# A minibinder against Fervidibacillus ComK

A phenylalanine set in a beta strand, among leucines and tyrosines, marks this site on the competence protein ComK from Fervidibacillus. The target sequence may represent just one domain of the protein.

Target sequence: MKDTILPLLENQLIITEFTYAIQPVFEGEYQSIIYSEHGLFYSQKKPLTLIKDACDASFSTFEERRRMIIREFRYNFRVPIPVSLEHDIFAFPTEAIQSPFCEWYFVNNIVNIIPAKGGSKVIFLNGSSVTTSIPVHLLIKQLERASRCMTALKNYRKMMKFLEEKKNS

Starting 64-residue minibinder: MRLRLVGDFTDDEVADIAELLALFLANAPRARLPDTRRRWRRHARRHRPPRPGLDGPAIRFIIE

This is the structural model for those sequences.
Amino acid sequence: MKDTILPLLENQLIITEFTYAIQPVFEGEYQSIIYSEHGLFYSQKKPLTLIKDACDASFSTFEERRRMIIREFRYNFRVPIPVSLEHDIFAFPTEAIQSPFCEWYFVNNIVNIIPAKGGSKVIFLNGSSVTTSIPVHLLIKQLERASRCMTALKNYRKMMKFLEEKKNS
Amino acid sequence: MRLRLVGDFTDDEVADIAELLALFLANAPRARLPDTRRRWRRHARRHRPPRPGLDGPAIRFIIE
Repeated sequence: MKDTILPLLENQLIITEFTYAIQPVFEGEYQSIIYSEHGLFYSQKKPLTLIKDACDASFSTFEERRRMIIREFRYNFRVPIPVSLEHDIFAFPTEAIQSPFCEWYFVNNIVNIIPAKGGSKVIFLNGSSVTTSIPVHLLIKQLERASRCMTALKNYRKMMKFLEEKKNS
Repeated sequence: MRLRLVGDFTDDEVADIAELLALFLANAPRARLPDTRRRWRRHARRHRPPRPGLDGPAIRFIIE
């Protein structure tokens, strides 16, 4: 068995519009599995660190985005995070973000959430799925909250563009 | 950052996977094209899932 090292350009992001979920692992040196349309990525970083790094790679930090969502939508727990509004990358946590068991799911790539023994099965755009111990009703609630945030933010952005164009006309 | 592609792949497969992955990580519009997705799926179908709780073939990477 022979692994191959692939070079990447500096500043390439692992979290993309094709990312499906991030689950913690407690096995050796790895802290996270990142599920995506394009395979499984094992990372030594914790799930929250991966989300923060993805946010902080652009002009506003994770904390700034989280604070904005809390302020605008009045959510105080399991707050959805717009990782990239431009690329439709929205993620929601399954519990307190400091919990070592917190998982992250990406709104735009989820097709369905169904019951499974001991929890739920999350089905993604490419037909793949992952299982989790998180109850179906909790995941559906979080998906609905995150979807509402995404729609509202995108519509607000459209409104601001419309008003800006009206001023310049 | 470096990615370690886990498993035995031919040099041609590695080259193709590297090209496709560069598109995906850059969030490039070409990554969404059906032909691009079909090329990726061919590589993925040659591998079984590494662990229970994942349904479907997958290519594994380690971030270093």

All structures and binding effects here were predicted by computation, not measured by experiment.

The binder's first strand began paired with the target's Thr4 and Leu6. Its second strand and the preceding loop ran along target Leu40, Phe41 and Tyr42, while its helices and the loop between them reached target Glu17, Phe18, Glu37 and His38. Each mutant was made from, and compared with, the baseline, meaning the best design up to that point.

## The second strand and its approach loop

R60V, in the binder's second strand, left computed binding about level, and the baseline stayed. Valine lay against target Leu40 and Tyr42 just as arginine had, which suggested that this contact used the hydrocarbon part of the side chain and did not need the charge.

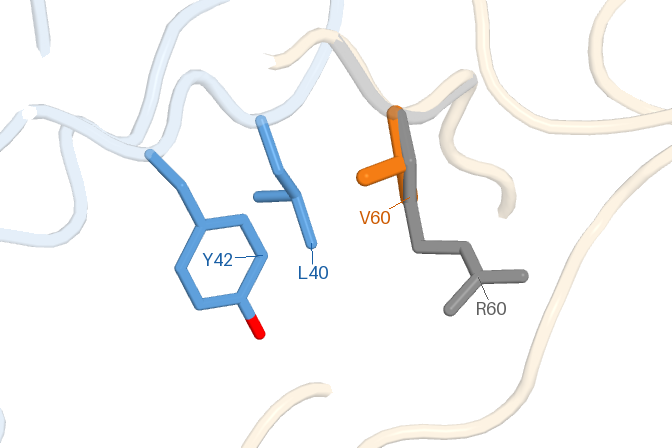
R60V beside target Leu40 and Tyr42, with the old side chain in gray, the new one in orange and target residues in blue. The close-ups each come from a single predicted structure, whose polar contacts are dashed; the text follows the consensus of the predictions, so the two can differ.

The loop mutations G53P and D55T were together computed to be unfavorable and were dropped. The backbone hydrogen bonds to target Thr131 and Ser129 survived, and binder Thr55 added a bond to Ser129. Farther away, binder Asp8 lost its bond to the backbone of target Lys2. Proline may have restricted the loop, but the local contacts did not explain the decline.

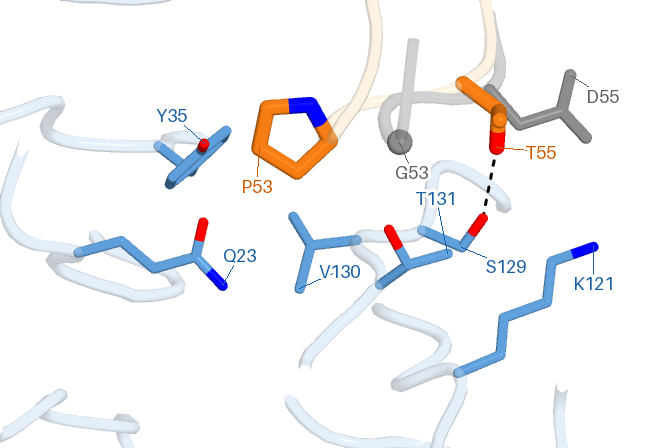
G53P and D55T near target Ser129, Val130 and Thr131.

With F24Y in the first helix and I59W just before the second strand, computed binding went down sharply, and neither was kept. Binder Tyr24 added target Phe18 to the existing His38 contact, and Trp59 held the backbone bond to target Leu40. However, binder Gly53 let go of target Thr131, and binder Leu54 left target Tyr35. The approach loop seemed to have shifted, though either mutation could have been responsible.

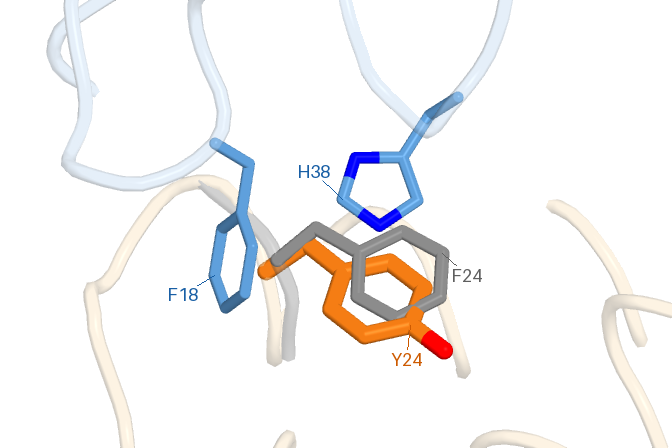
F24Y with target Phe18 and His38.

D55E made little difference to computed binding and was not adopted. The longer acid preserved the backbone bond to target Ser129, added another bond to that serine and formed a salt bridge with target Lys121. Such exposed polar pairs compete with water, which may be why they brought no gain.

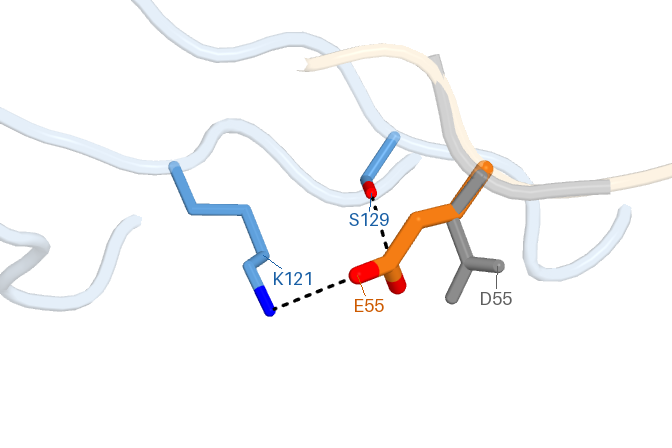
D55E with target Lys121 and Ser129.

F61E was computed to be strongly unfavorable and was discarded. Binder Phe61 had rested on target Leu6 and Phe41 while its backbone paired with target Leu40 and Tyr42. With glutamate there, the binder could not be placed reliably on the target. The likely cause was the exchange of a nonpolar ring for a charge, which is costly to bury among hydrophobic side chains.

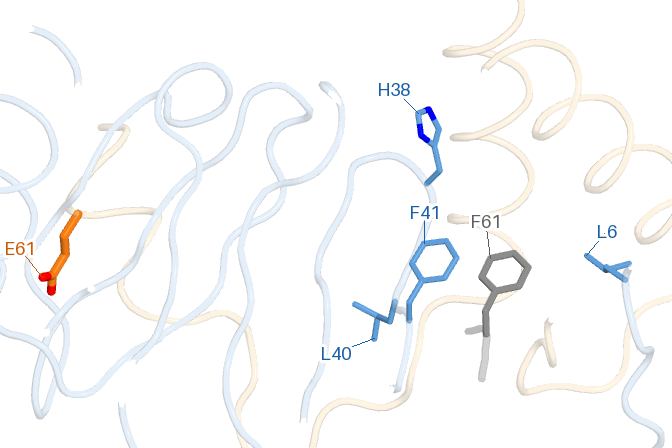
F61E laid onto the earlier design's pose, with target Leu6, His38, Leu40 and Phe41.

## The first strand and the helices

Computed binding held roughly steady for L3F with R37T, so the baseline stood. In the first strand, binder Phe3 kept its backbone bond to target Leu6 and its contact with Phe41, and traded target Leu8 for the side chains of Leu6, Leu9 and Ile14. In the second helix, binder Thr37 gave up arginine's salt bridge to target Glu37, and the bridge from binder Arg32 to target Glu17 also disappeared. Broader packing may have offset the lost charge pairs.

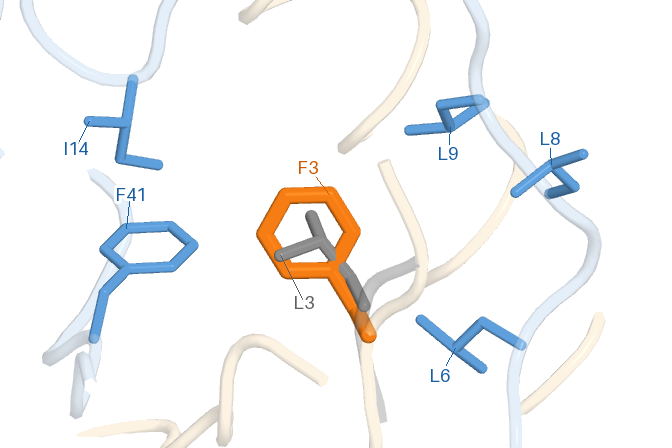
L3F among target Leu6, Leu8, Leu9, Ile14 and Phe41.

V6A, just past the first strand, sent computed binding down and was set aside. Binder Val6 had leaned on target Asp3, which alanine scarcely reached. The smaller side chain probably left this end of the strand pair less well supported.

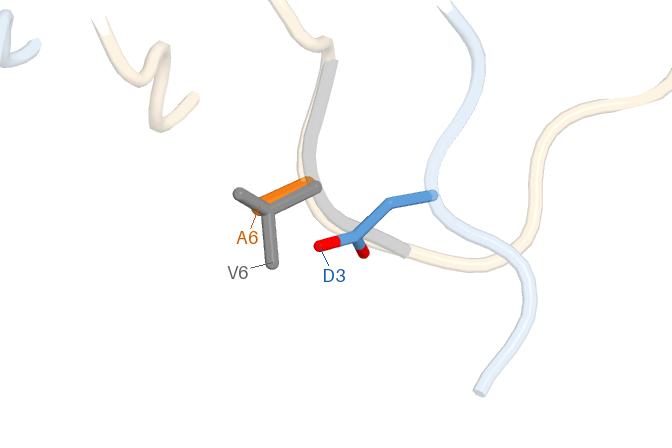
V6A next to target Asp3.

M1R and A26S were jointly computed to be favorable, and this mutant became the baseline. Binder Met1 had touched target Leu8, Gln12 and Ile14. Arginine stayed against Leu8, formed a backbone bond with it and also bonded to the backbone of Gln12. In the first helix, Ser26 only grazed target Asn11, where alanine had made no lasting contact. Nearby, binder Leu25 gained a backbone bond to target Leu13, and binder Asn27 reached target His87. The added backbone pairing plausibly helped, although neither mutation was tested alone.

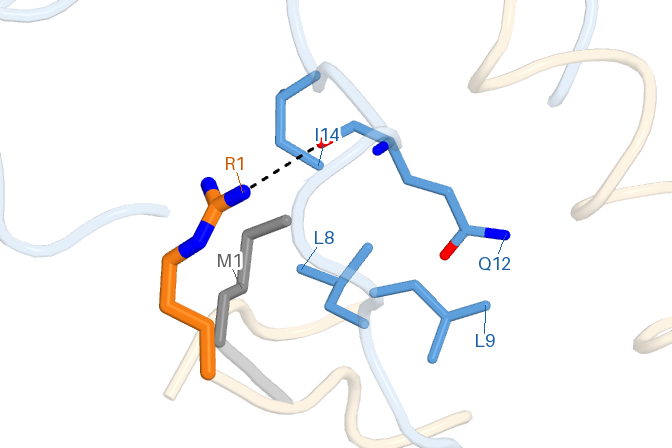
M1R with target Leu8, Leu9, Gln12 and Ile14.

Pairing F24Y with I59L drove computed binding far down, and the baseline was retained. Binder Tyr24 again touched target Phe18 and His38, and Leu59 maintained the backbone bond to target Leu40. The contacts offered no explanation. Tyrosine's hydroxyl might have been poorly accommodated, but both mutants carrying it had also lost binder Ile59.

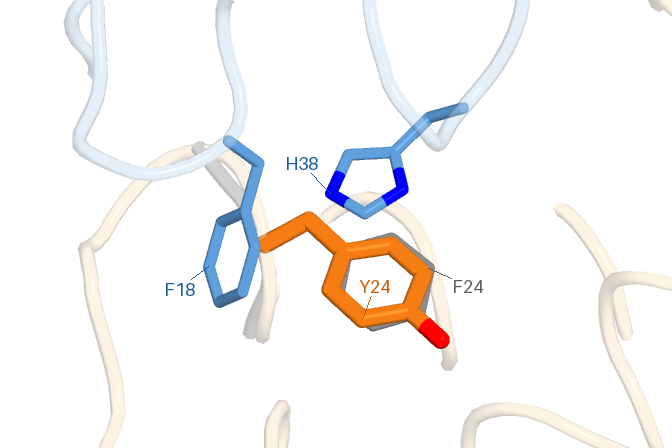
F24Y, from the mutant that also carried I59L, with target Phe18 and His38.

W40F with I59A was also computed to be very unfavorable and went no further. Binder Phe40, in the second helix, still met target His38, and Ala59 still bonded to target Leu40. Binder Ala31 lost target Phe18, however, and binder Arg32 lost its salt bridge to target Glu17. Every replacement of Ile59 had now accompanied a large fall, hinting that its branched shape supported the binder's fold, though each had come with another mutation.

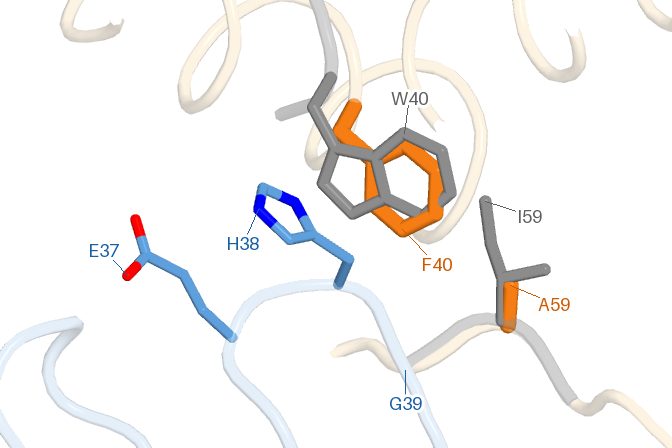
I59A and W40F near target Glu37, His38 and Gly39.

## The first helix and the loop after it

Computed binding went down with A22F, which was not carried forward. Binder Ala22 had only brushed target Gln12, whereas phenylalanine reached target Leu9. Elsewhere, a salt bridge that binder Asp55 made with target Lys121 in this baseline was lost. The ring may have been too bulky to add its contact without disturbing the fit.

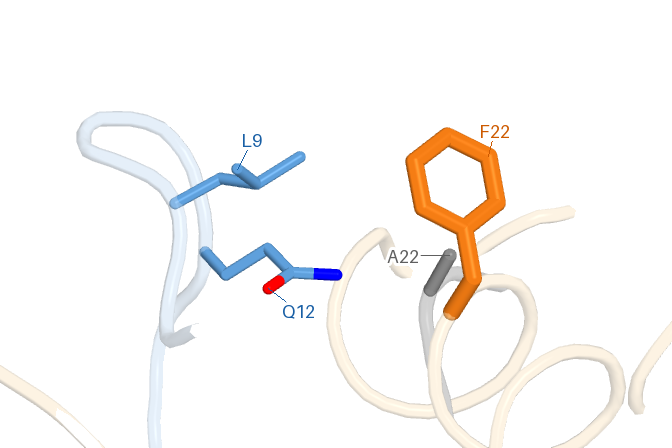
A22F with target Leu9 and Gln12.

The loop mutations N27M and A58L were computed to be about neutral, leaving the baseline in place. Binder Asn27 had lain against target Thr16 and His87 and bonded to the backbone of Glu17. Methionine touched those same residues without the hydrogen bond, so packing may have substituted for it. Binder Leu58, despite its size, lost alanine's contact with target Leu40.

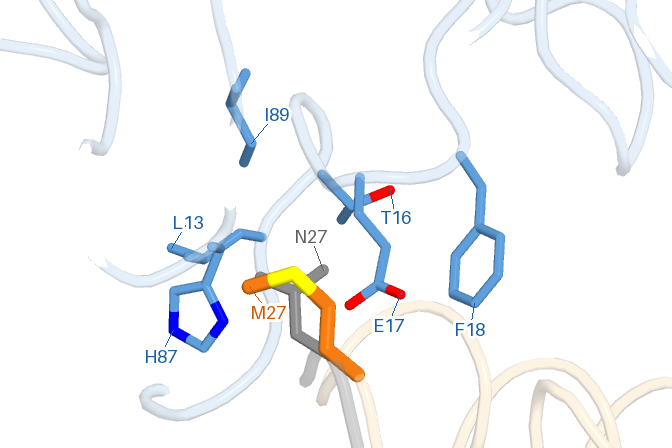
N27M with target Thr16, Glu17, Phe18 and His87.

N27V combined with R37K was computed to be unfavorable and was left out. Binder Val27 touched target Thr16 and Glu17 but lacked both the hydrogen bond and the His87 contact. Binder Lys37 kept a positive charge yet hardly met target Glu37, so the salt bridge vanished. Shorter reach at either position could have accounted for the result.

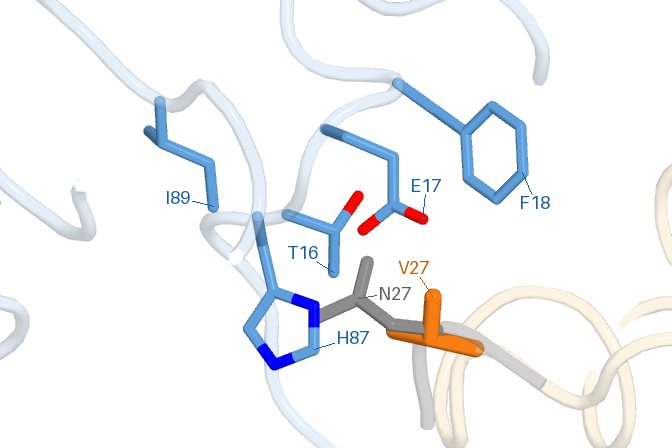
N27V with target Thr16, Glu17 and His87.

A18I, in the first helix, was computed to be highly unfavorable and was rejected. Isoleucine pressed on target Leu6, which alanine had only skimmed, and binder Leu5 and Phe61 also closed on that leucine. Meanwhile, binder Arg1 lost its backbone bond to target Leu8, binder Leu3 left Leu8, and binder Asn27 left target His87. The extra bulk appeared to act as a wedge, making local contacts at the expense of the wider fit.

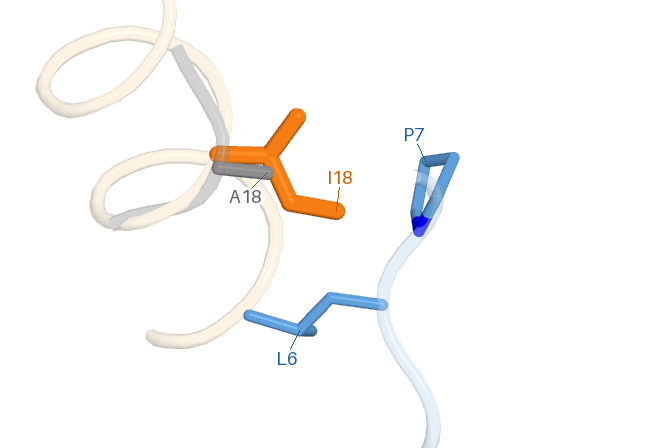
A18I against target Leu6 and Pro7.

For L25S with N27R, computed binding went down, and the baseline did not change. Binder Arg27 formed a salt bridge with target Glu17 and a hydrogen bond with His87, but gave up Thr16 and the bond to the Glu17 backbone. Binder Ser25 still touched target Gln12 but lacked leucine's backbone bond to Leu13. The new side-chain pairings apparently did not compensate for the lost anchors to the target's backbone.

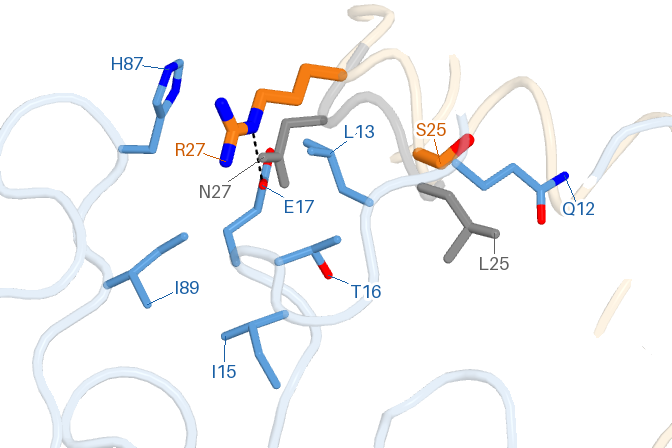
N27R and L25S with target Gln12, Leu13, Thr16, Glu17 and His87.

## The loops and rim of the interface

L54Y raised computed binding and was taken into the baseline. Like leucine, tyrosine sat on target Tyr35 and Leu40. Next to it, binder Asp55 gained contact with target Ser128 and lost its bridge to Lys121, while binder Arg51 formed a bridge with target Glu27. The broad ring probably covered this aromatic and aliphatic patch more fully.

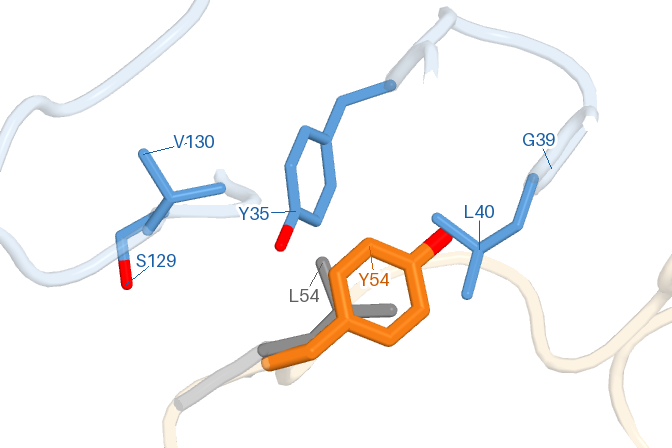
L54Y with target Tyr35, Leu40, Ser129 and Val130.

V6T and G7D together were computed to be unfavorable and were not retained. Threonine preserved valine's contact with target Asp3, but binder Asp7 lost the backbone hydrogen bond that glycine had made to it. Aspartate allows fewer backbone shapes than glycine and placed a negative charge near the target's acid, either of which could have hurt.

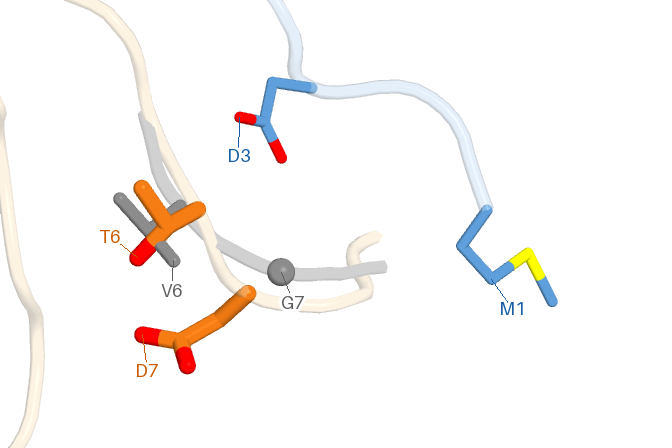
G7D and V6T near target Met1 and Asp3.

Computed binding fell steeply for F24V with L25Q, and both were dropped. Binder Val24 touched target Phe18 and His38. Binder Gln25 bonded to target Gln12 and the backbone of Leu13, but the backbone-to-backbone link with Leu13 was gone. Binder Arg1 also lost its backbone bond to target Leu8, and binder Asn27 lost target Thr16 and its bond to Glu17. Removing large nonpolar side chains may have unseated the helix.

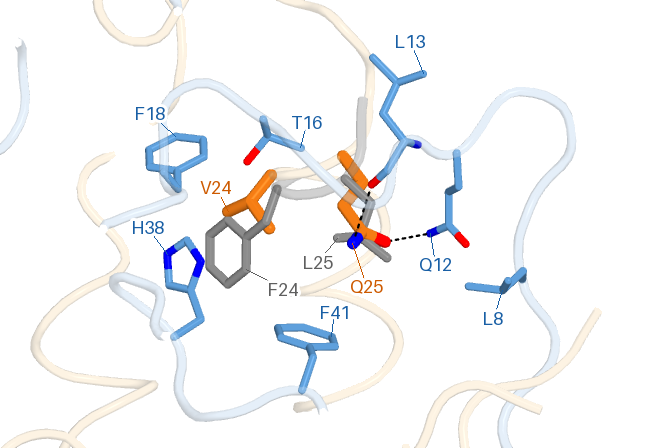
L25Q and F24V with target Gln12, Leu13, Phe18 and His38.

P50R and P57R, both in the approach loop, were computed to be favorable as a pair and entered the baseline. The prolines had touched target Leu40 and His38, respectively, whereas neither arginine held a stable contact. Binder Pro49 took over at Leu40, binder Leu5 regained target Thr4, and binder Trp40 moved its hydrogen bond from the backbone of target His38 to that of Glu37. The benefit was probably indirect, perhaps from a less constrained loop or from positive charge near the target's acids.

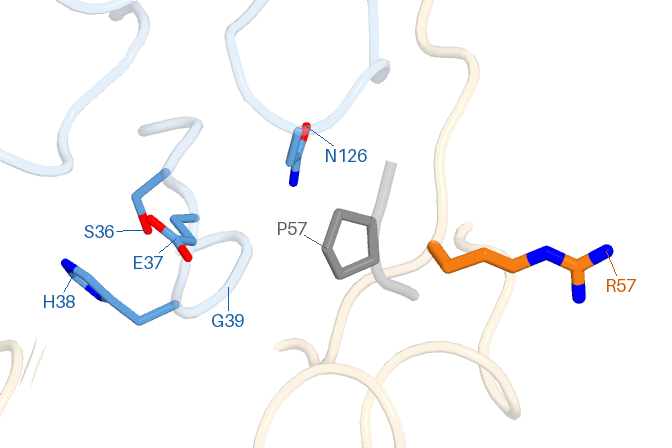
P57R near target Ser36, Glu37, His38 and Gly39.

## The complex as a whole

The best design carried M1R, A26S, P50R, L54Y and P57R. Its computed binding was far above that of the starting design, and its interface was predicted with confidence.

Final sequence: RRLRLVGDFTDDEVADIAELLALFLSNAPRARLPDTRRRWRRHARRHRPRRPGYDGRAIRFIIE

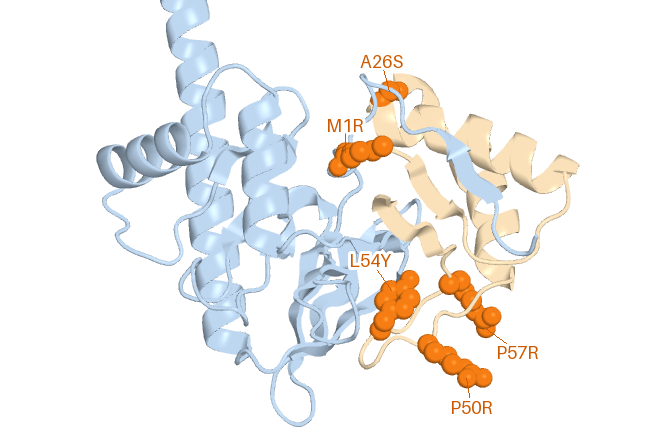
The final complex, with the target in pale blue, the binder in pale orange and the side chains that differ from the start as orange spheres.

## What the target wants from a binder

The predictions favored backbone pairing along several target segments. Binder positions 1, 3 and 5 paired with target Leu8, Leu6 and Thr4; positions 59, 61 and 63 with target Leu40 and Tyr42; positions 53 and 55 with target Thr131 and Ser129; and position 25 with target Leu13.

For side chains, they favored nonpolar residues around target Phe41, supplied by binder Leu3, Phe61 and Ile63, and a tyrosine at binder position 54 over target Tyr35 and Leu40. Binder positions 18 and 22 did better with alanine than with the bulkier residues tried, and position 6 with valine than with alanine. Binder Gly7, Phe24, Leu25, Trp40 and Ile59 appeared worth keeping, as did the arginines at 1, 50 and 57, although the evidence for each came from paired mutations. Binder positions 55 and 60 tolerated substitution.

The clearest predicted hazards were an acid at binder position 61 and added bulk at position 18. Extra side-chain contacts did not reliably raise computed binding, and it went down in every mutant that gained them while losing a backbone-to-backbone bond to the target.